Target, a polymerase beta nucleotidyltransferase domain-containing protein from Candidatus Taylorbacteria: MEIEEVKKEVVKILKDELPRGYAAFFFGSRVTGTASERADLDVGIEQDNGKVIPFEIMSKIKGGIESLPTLFTIDVVDFSTLSDDFKKVAKQTIETIICV

Starting antibody Fv, with heavy and light chains each numbered sequentially: VH: DVQLQESGPSLVKPSQTLSLTCSVTGDSVTSRGWSWIRKFPGNRLEYMGYVYYGDKTFYNPSLKSRISITRDTSKNQYYLDLNSVTTEDTATYYCANSAGRYWGQGTLVTVSA VL: DIVLTQSPATLSVTPGNSVSLSCRASQSVGKSLHWYQQKSHESPRLLIKAISTRMSGIPSRFSGSGSGTDFTLSINSVETEDFGMYFCQQQKNFLTTFGGGTKLEIK

Folding the sequences together gives this model.
Amino acid sequence: MEIEEVKKEVVKILKDELPRGYAAFFFGSRVTGTASERADLDVGIEQDNGKVIPFEIMSKIKGGIESLPTLFTIDVVDFSTLSDDFKKVAKQTIETIICV
Amino acid sequence: DVQLQESGPSLVKPSQTLSLTCSVTGDSVTSRGWSWIRKFPGNRLEYMGYVYYGDKTFYNPSLKSRISITRDTSKNQYYLDLNSVTTEDTATYYCANSAGRYWGQGTLVTVSA
Amino acid sequence: DIVLTQSPATLSVTPGNSVSLSCRASQSVGKSLHWYQQKSHESPRLLIKAISTRMSGIPSRFSGSGSGTDFTLSINSVETEDFGMYFCQQQKNFLTTFGGGTKLEIK
């Protein structure tokens, strides 16, 4: 499964599993350094209330993504767990999936 | 440690349905996607299909009307059903996760009258 | 269907020598090209994913390279445990396919 098809399937999973009041986006790996592969995909998720995402929601999303027939590394990150400095850098290059 | 084990008959008659089970340990059958692959005499590998998120399936078009892949969360197993087999379906059948990281040991199935 | 053609079909080598195994795709597969090893009476073992990313526990003597339609698995200083079948796999589309394999055997 090529990366653009993987992204489409990830979007479907996120829209199925995330309730109202959540934002989701792909983000660049600039904050993790230059060693990031283009095949790697980073997914950011956050609530509009800033709270930690419920474990059950995150578990279902990670499981759905892990079920895809791909060996690409796909990271799912709860942005409420990140430092403000990291969020600021990461959000410089995002592709929005779900708006609040 | 994810482990996969195939089980089922080693001999099936032509026109019958080949039914195999894959038992999954070390992970939930719902935490990943699951596939069946077969290896023919002569070492040719064929990807048969898989079941993934939301019980969606993809099947190799060469098998499309004959194949079914399903899973049972209560037994932590997933299954292959291959209908209307012929001697050309004689192969070693492997279960694997959809990504191809984890594989079972394989089980030889012979289709013979 | 994306056809993967592996060459040579059989490769005889003396332990300690280095070899290269070829995999050619009928169309571009991007980075979704993987290499498996299968020894006699064993299941396939994923060696290298995404052209060149070696899986955990795979010796550094294995390396992958290539792009587009032309890919190579290299084994530097072959050891006796390396003999067996090697398959490439493309995973670009929902229909994944395998190459015909290269048998690596002792000379």

The site combines helical surface with the target's N-terminus and its Leu68 to Thr73 loop. Initially, heavy Tyr53 lies against target Ile13, Glu17 and Gly64, and heavy Arg32 forms a salt bridge with Glu66. Both chains surround target Pro69 and Leu71, while light CDR-L3 hydrogen-bonds to the backbone of Met1 and Glu2. All structures and binding verdicts here come from prediction, not measurement.

## Variant 1

Light p.Asn93Lys, in CDR-L3, makes the design less likely to bind, by the model. Asparagine grazes target Met1 and Glu5, whereas lysine finds no lasting partner despite the nearby glutamates. A long, charged side chain may suit this loop position poorly. The starting design remains the running best.

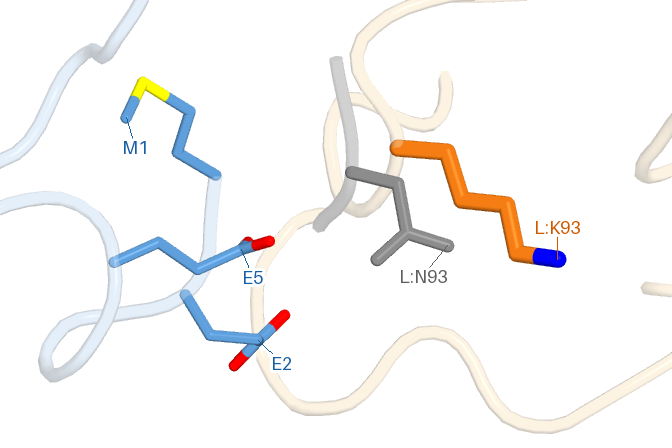
Light p.Asn93Lys near target Met1, Glu2 and Glu5, with the old side chain gray, the new one orange and target residues blue. Each close-up shows one of several predicted models, with close polar atoms joined by dashes; the discussion ignores those that don't recur across predictions.

## Variant 2

With heavy p.Tyr53His and p.Ser98Arg, binding is predicted to be far less likely. In CDR-H2, Tyr53 covers target Ile13, Glu17 and Gly64 and hydrogen-bonds to Glu17 and, through its backbone, Ser67. In CDR-H3, Ser98 rests against Pro69. The variant cannot be placed reliably. Histidine may fall short of Glu17, or arginine may crowd the proline. Neither is kept.

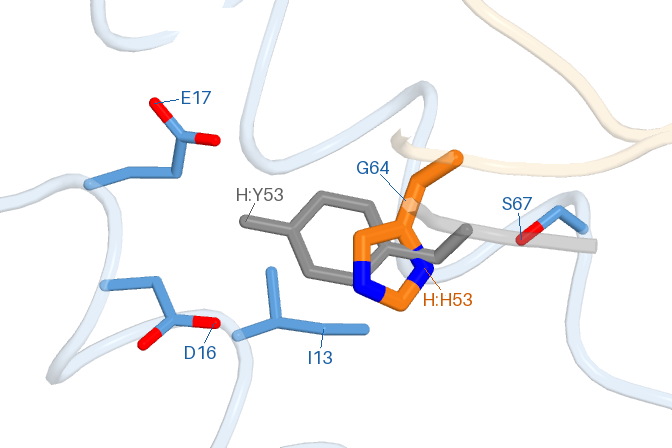
Heavy p.Tyr53His with target Ile13, Asp16, Glu17, Gly64 and Ser67.

## Variant 3

Light p.Asn93Gly yields a likelier binder in the model. Glycine only brushes target Met1, and the faint Glu5 contact disappears, so contacts do not explain the gain. Extra backbone freedom may help CDR-L3 settle against the N-terminus. This becomes the running best.

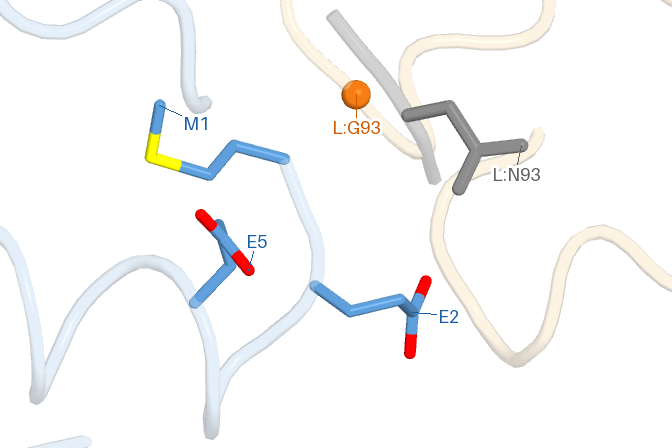
Light p.Asn93Gly beside target Met1, Glu2 and Glu5.

## Variant 4

Heavy p.Ser31Leu with light p.Lys49Phe sharply lowers the predicted chance of binding. In CDR-H1, leucine, like serine, only skims the helix around target Gly63 and Glu66. Framework Lys49 lies against target Leu71 and hydrogen-bonds to its backbone and to Thr73; phenylalanine retains only the packing. Light Gln91 also leaves Pro69, and light Lys92 loses its backbone bond to Met1. The missing amine is a plausible cause, though not isolated. Both mutations are dropped.

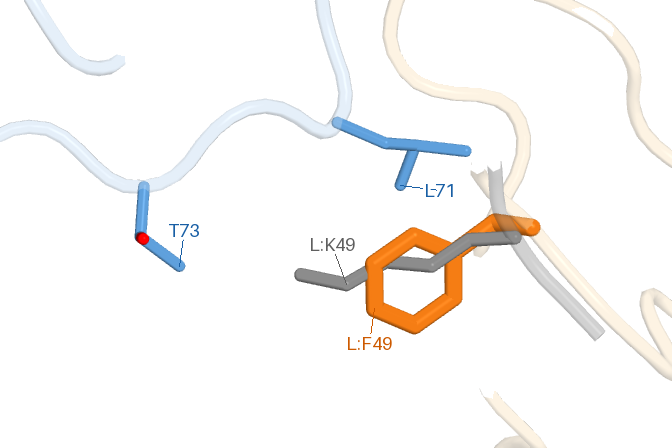
Light p.Lys49Phe with target Leu71 and Thr73.

## Variant 5

Light p.Gly93Asn and p.Phe94His leave the modelled likelihood of binding about the same. The restored asparagine grazes target Met1, as glycine does. Phe94 rests on Met1 and Pro69, while the more polar histidine only brushes Met1, and heavy Tyr53 stops packing against Glu17. The contacts do not explain why these losses are tolerated. The running best stands.

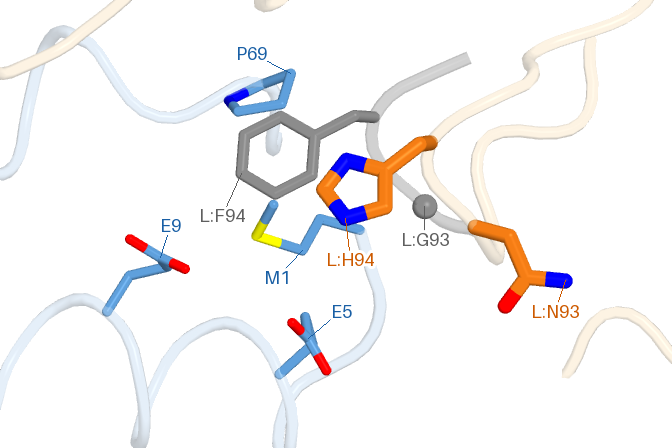
Light p.Phe94His and p.Gly93Asn with target Met1, Glu5, Glu9 and Pro69.

## Variant 6

The model finds heavy p.Tyr53Phe plus light p.Ser32Arg much less likely to bind. In the running best, heavy Tyr53 hydrogen-bonds to target Glu17, and Ser32 of CDR-L1 holds Glu2 through both side chain and backbone. No dependable complex emerges for the variant. Both mutations remove a hydroxyl that suits a carboxylate, so either could be responsible. Neither carries forward.

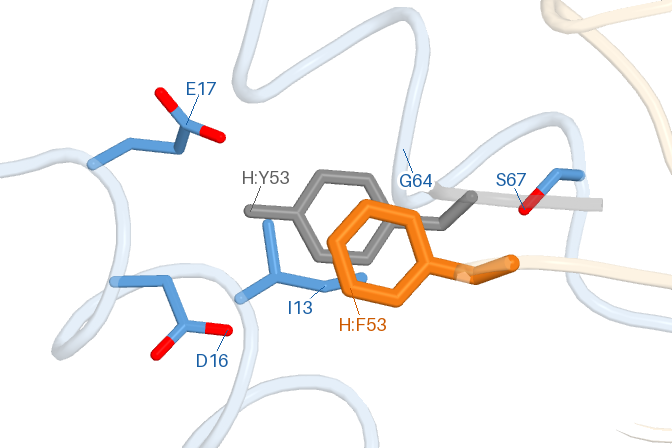
Heavy p.Tyr53Phe with target Ile13, Asp16, Glu17, Gly64 and Ser67.

## Variant 7

Light p.Ser32Glu alone makes binding far less likely, by the model. Serine's hydrogen bonds to target Glu2 give way to packing against Met1 and Phe72 and a hydrogen bond to Thr70. Light Lys92 gains a salt bridge with Glu2, while light Gln91 loses Pro69. The position seems to need a small hydrogen-bond donor, and glutamate is both longer and of the same charge as Glu2. Serine stays.

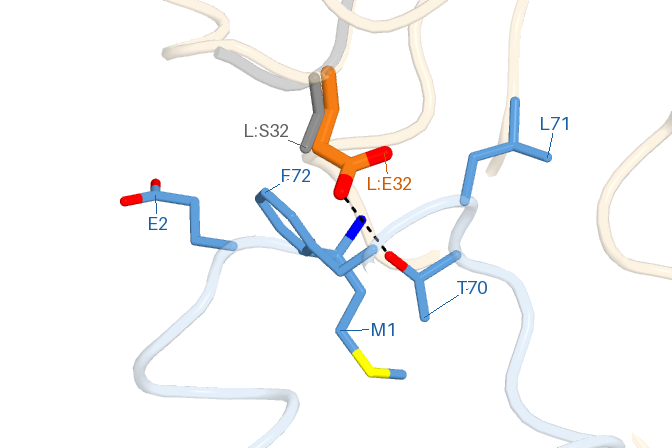
Light p.Ser32Glu among target Met1, Glu2, Thr70, Leu71 and Phe72.

## Variant 8

Predicted binding becomes much less likely with heavy p.Ser31Asn and p.Tyr53Asn. Ser31 is marginal, near target Gly63 and Glu66, but Tyr53 spans Ile13, Asp16, Glu17 and Gly64. The variant has no trustworthy arrangement on the target. Asparagine probably cannot replace the ring's broad surface or the hydroxyl's reach, although Tyr53 is not changed alone. The pair is discarded.

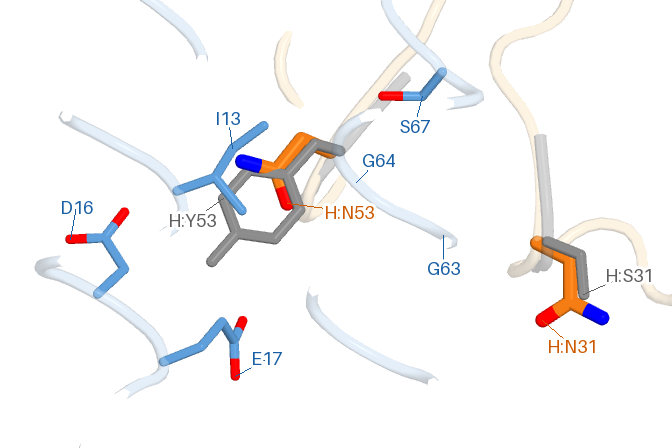
Heavy p.Tyr53Asn and p.Ser31Asn with target Ile13, Asp16, Glu17, Gly63, Gly64 and Ser67.

## Variant 9

Combining heavy p.Ser98Ala and light p.Lys31Ser gives a design less likely to bind in the prediction. Alanine keeps the Pro69 contact but lacks the hydroxyl that bonds to the backbone of target Ser67. In CDR-L1, position 31 trades a faint touch on Glu2 for equally faint ones on Glu37, Arg38 and Phe72. Light Ala50 and Ser52 reach Arg38, and heavy Tyr53 bonds to Asp16. The lost hydroxyl may outweigh these additions, but the two mutations cannot be separated. Neither is retained.

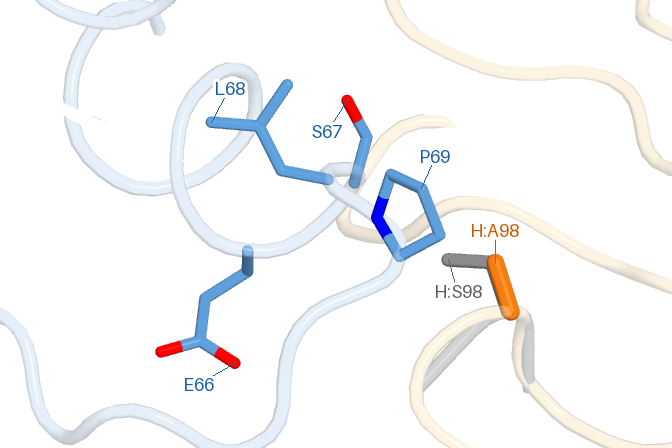
Heavy p.Ser98Ala with target Glu66, Ser67, Leu68 and Pro69.

## Variant 10

Light p.Gly30Asp and p.Ser32Arg, both in CDR-L1, greatly reduce the modelled chance of binding. Beforehand, Gly30 sits at the fringe of target Glu2 and Ser32 hydrogen-bonds to it; afterwards, the placement is uncertain. Aspartate may repel Glu2, and arginine may be too bulky despite its complementary charge. The running best is unchanged.

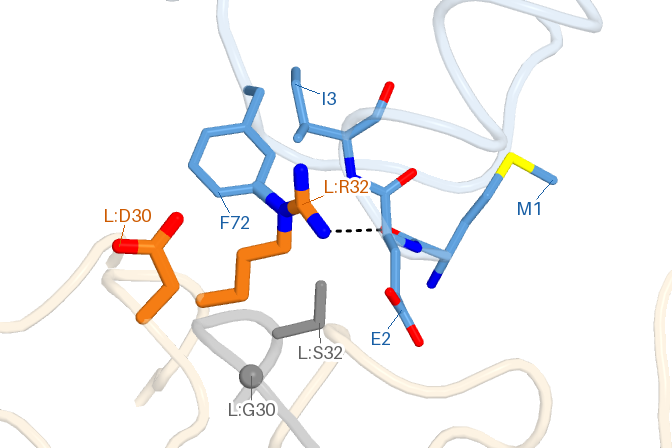
Light p.Ser32Arg and p.Gly30Asp near target Met1, Glu2, Ile3 and Phe72.

## Variant 11

A design carrying heavy p.Arg32His and p.Tyr52Ser is far less likely to bind, by the model. Arg32 of CDR-H1 pairs with target Glu66, and Tyr52 of CDR-H2 leans on Ser67. No reliable complex is found without them. Shorter, mostly neutral histidine is probably a poor salt-bridge partner, and serine offers little surface, so either could matter. Both are set aside.

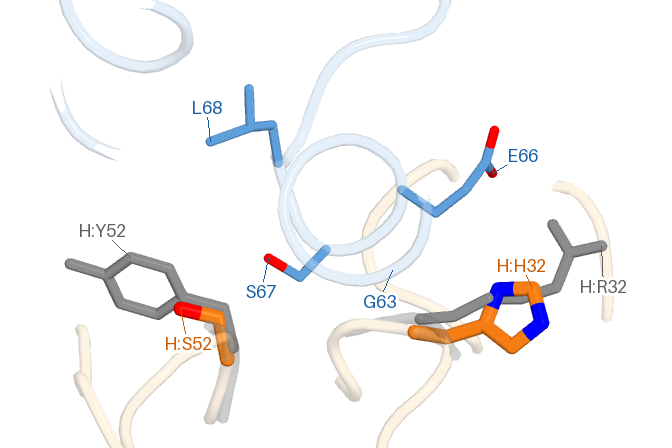
Heavy p.Arg32His and p.Tyr52Ser with target Gly63, Glu66, Ser67 and Leu68.

## Variant 12

Heavy p.Phe58His, in CDR-H2, makes binding neither more nor less likely to any clear degree in the model. Neither ring touches the target consistently, which may explain the tolerance, although light Ser32 loses its backbone bond to Glu2. The running best keeps phenylalanine.

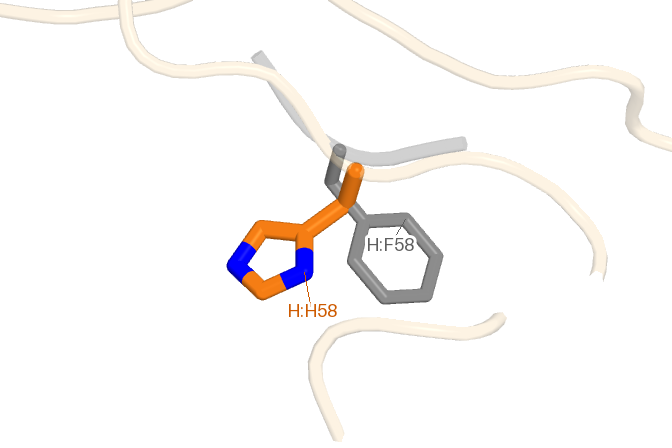
Heavy p.Phe58His, with no target residue close enough to draw.

## Variant 13

Under light p.Lys49Trp, the predicted likelihood of binding falls steeply. Tryptophan lies against target Leu71 and Phe72 but loses lysine's hydrogen bonds to the Leu71 backbone and Thr73. Light Lys31 gains a salt bridge with Glu37 and light Thr53 meets Arg38, while light Lys92 loses its backbone bond to Met1. Together with variant 4, this suggests that aromatic packing cannot replace the flexible amine. Lysine stays.

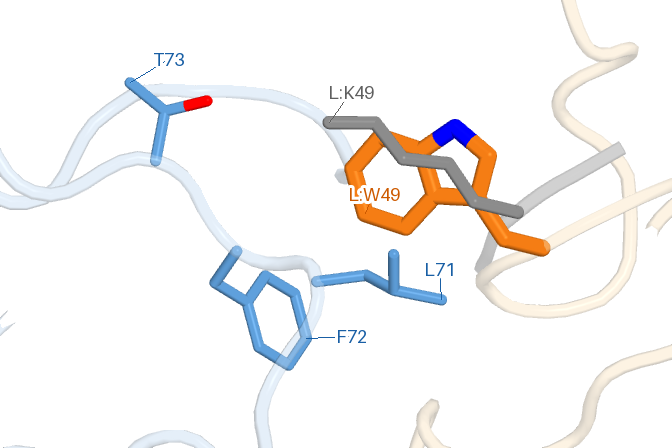
Light p.Lys49Trp against target Leu71, Phe72 and Thr73.

## Variant 14

Heavy p.Gly100Ala with light p.Thr96Ser is more likely to bind, by the model. Neither position, in CDR-H3 and CDR-L3 respectively, contacts the target steadily before or after. Elsewhere, light Gly93 gains a backbone bond with Met1 and light Phe94 meets Glu5, while light Gln91 lets go of Pro69. The benefit may come indirectly from loop shape, and neither mutation can be credited alone. Both enter the running best.

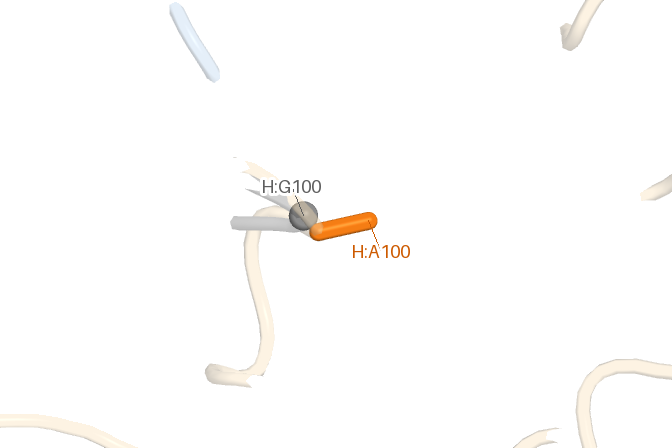
Heavy p.Gly100Ala, with no target residue near enough to show.

## Variant 15

Adding heavy p.Phe58His and p.Ser98Thr raises the predicted chance of binding. Position 58 still has no steady partner. Threonine preserves serine's bond to the target Ser67 backbone and its Pro69 contact, and also packs against Ser67. Light Ser32 gains a bond to the Met1 backbone, light Gln91 returns to Pro69, light Phe94 shifts from Glu5 to Glu9, and light Lys49 loses its Thr73 bond. Since p.Phe58His alone changes little in variant 12, threonine's extra methyl is the likelier contributor, though it is not tested alone. Both are kept.

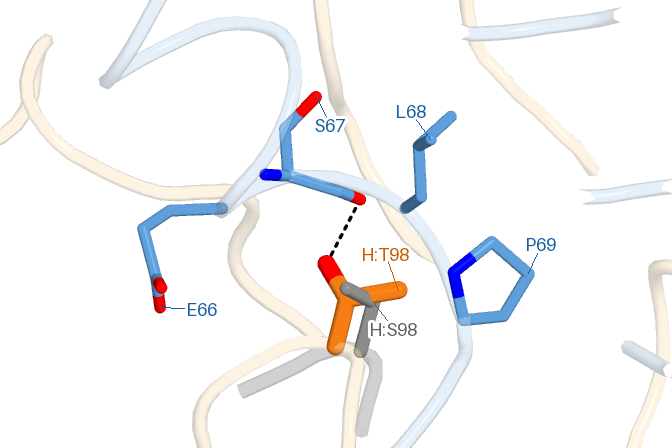
Heavy p.Ser98Thr with target Glu66, Ser67, Leu68 and Pro69.

## The resulting design

Variant 15 is the overall best, with a confidently predicted interface, and is far more likely to bind than the start, by the model. It carries heavy p.Phe58His, p.Ser98Thr and p.Gly100Ala, and light p.Asn93Gly and p.Thr96Ser.

Final sequence: VH: DVQLQESGPSLVKPSQTLSLTCSVTGDSVTSRGWSWIRKFPGNRLEYMGYVYYGDKTHYNPSLKSRISITRDTSKNQYYLDLNSVTTEDTATYYCANTAARYWGQGTLVTVSA VL: DIVLTQSPATLSVTPGNSVSLSCRASQSVGKSLHWYQQKSHESPRLLIKAISTRMSGIPSRFSGSGSGTDFTLSINSVETEDFGMYFCQQQKGFLSTFGGGTKLEIK

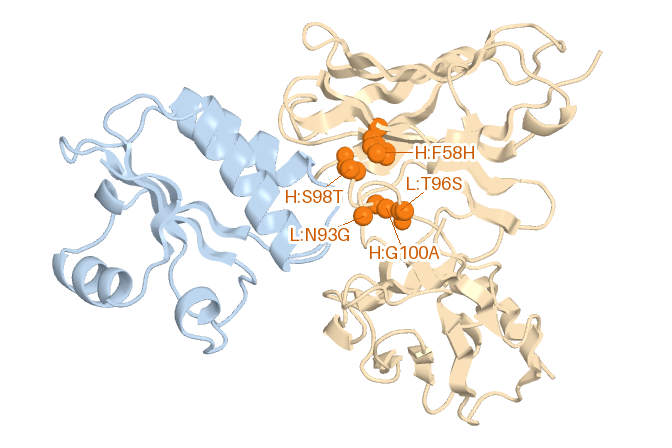
The whole final complex, with the target pale blue, the binder pale orange and side chains that differ from the start as orange spheres.

## What the target wants

At the target's helices, the predictions favor heavy Tyr53, with its ring on Ile13 and Gly64 and its hydroxyl toward Glu17, alongside heavy Arg32 for Glu66 and heavy Tyr52 for Ser67. Heavy 98 appears to want a small hydroxyl-bearing residue beside Ser67 and Pro69. Evidence for all these positions comes from paired mutations.

At the loop, heavy Tyr50 and light Gln91 meet Pro69. Heavy Ala99 and light His34 and Leu46 surround Leu71, while light Lys49 supplies a flexible donor to its backbone. At the N-terminus, the predictions favor light Ser32 for Glu2, backbone hydrogen bonds from light Gln91 and Lys92, and glycine at light 93.

They disfavor aromatics at light 49, long charged side chains at light 32 or 93, and giving up established hydrogen bonds for new contacts around Glu37, Arg38 or Phe72. The modelled gains come from small changes that leave the main anchors in place.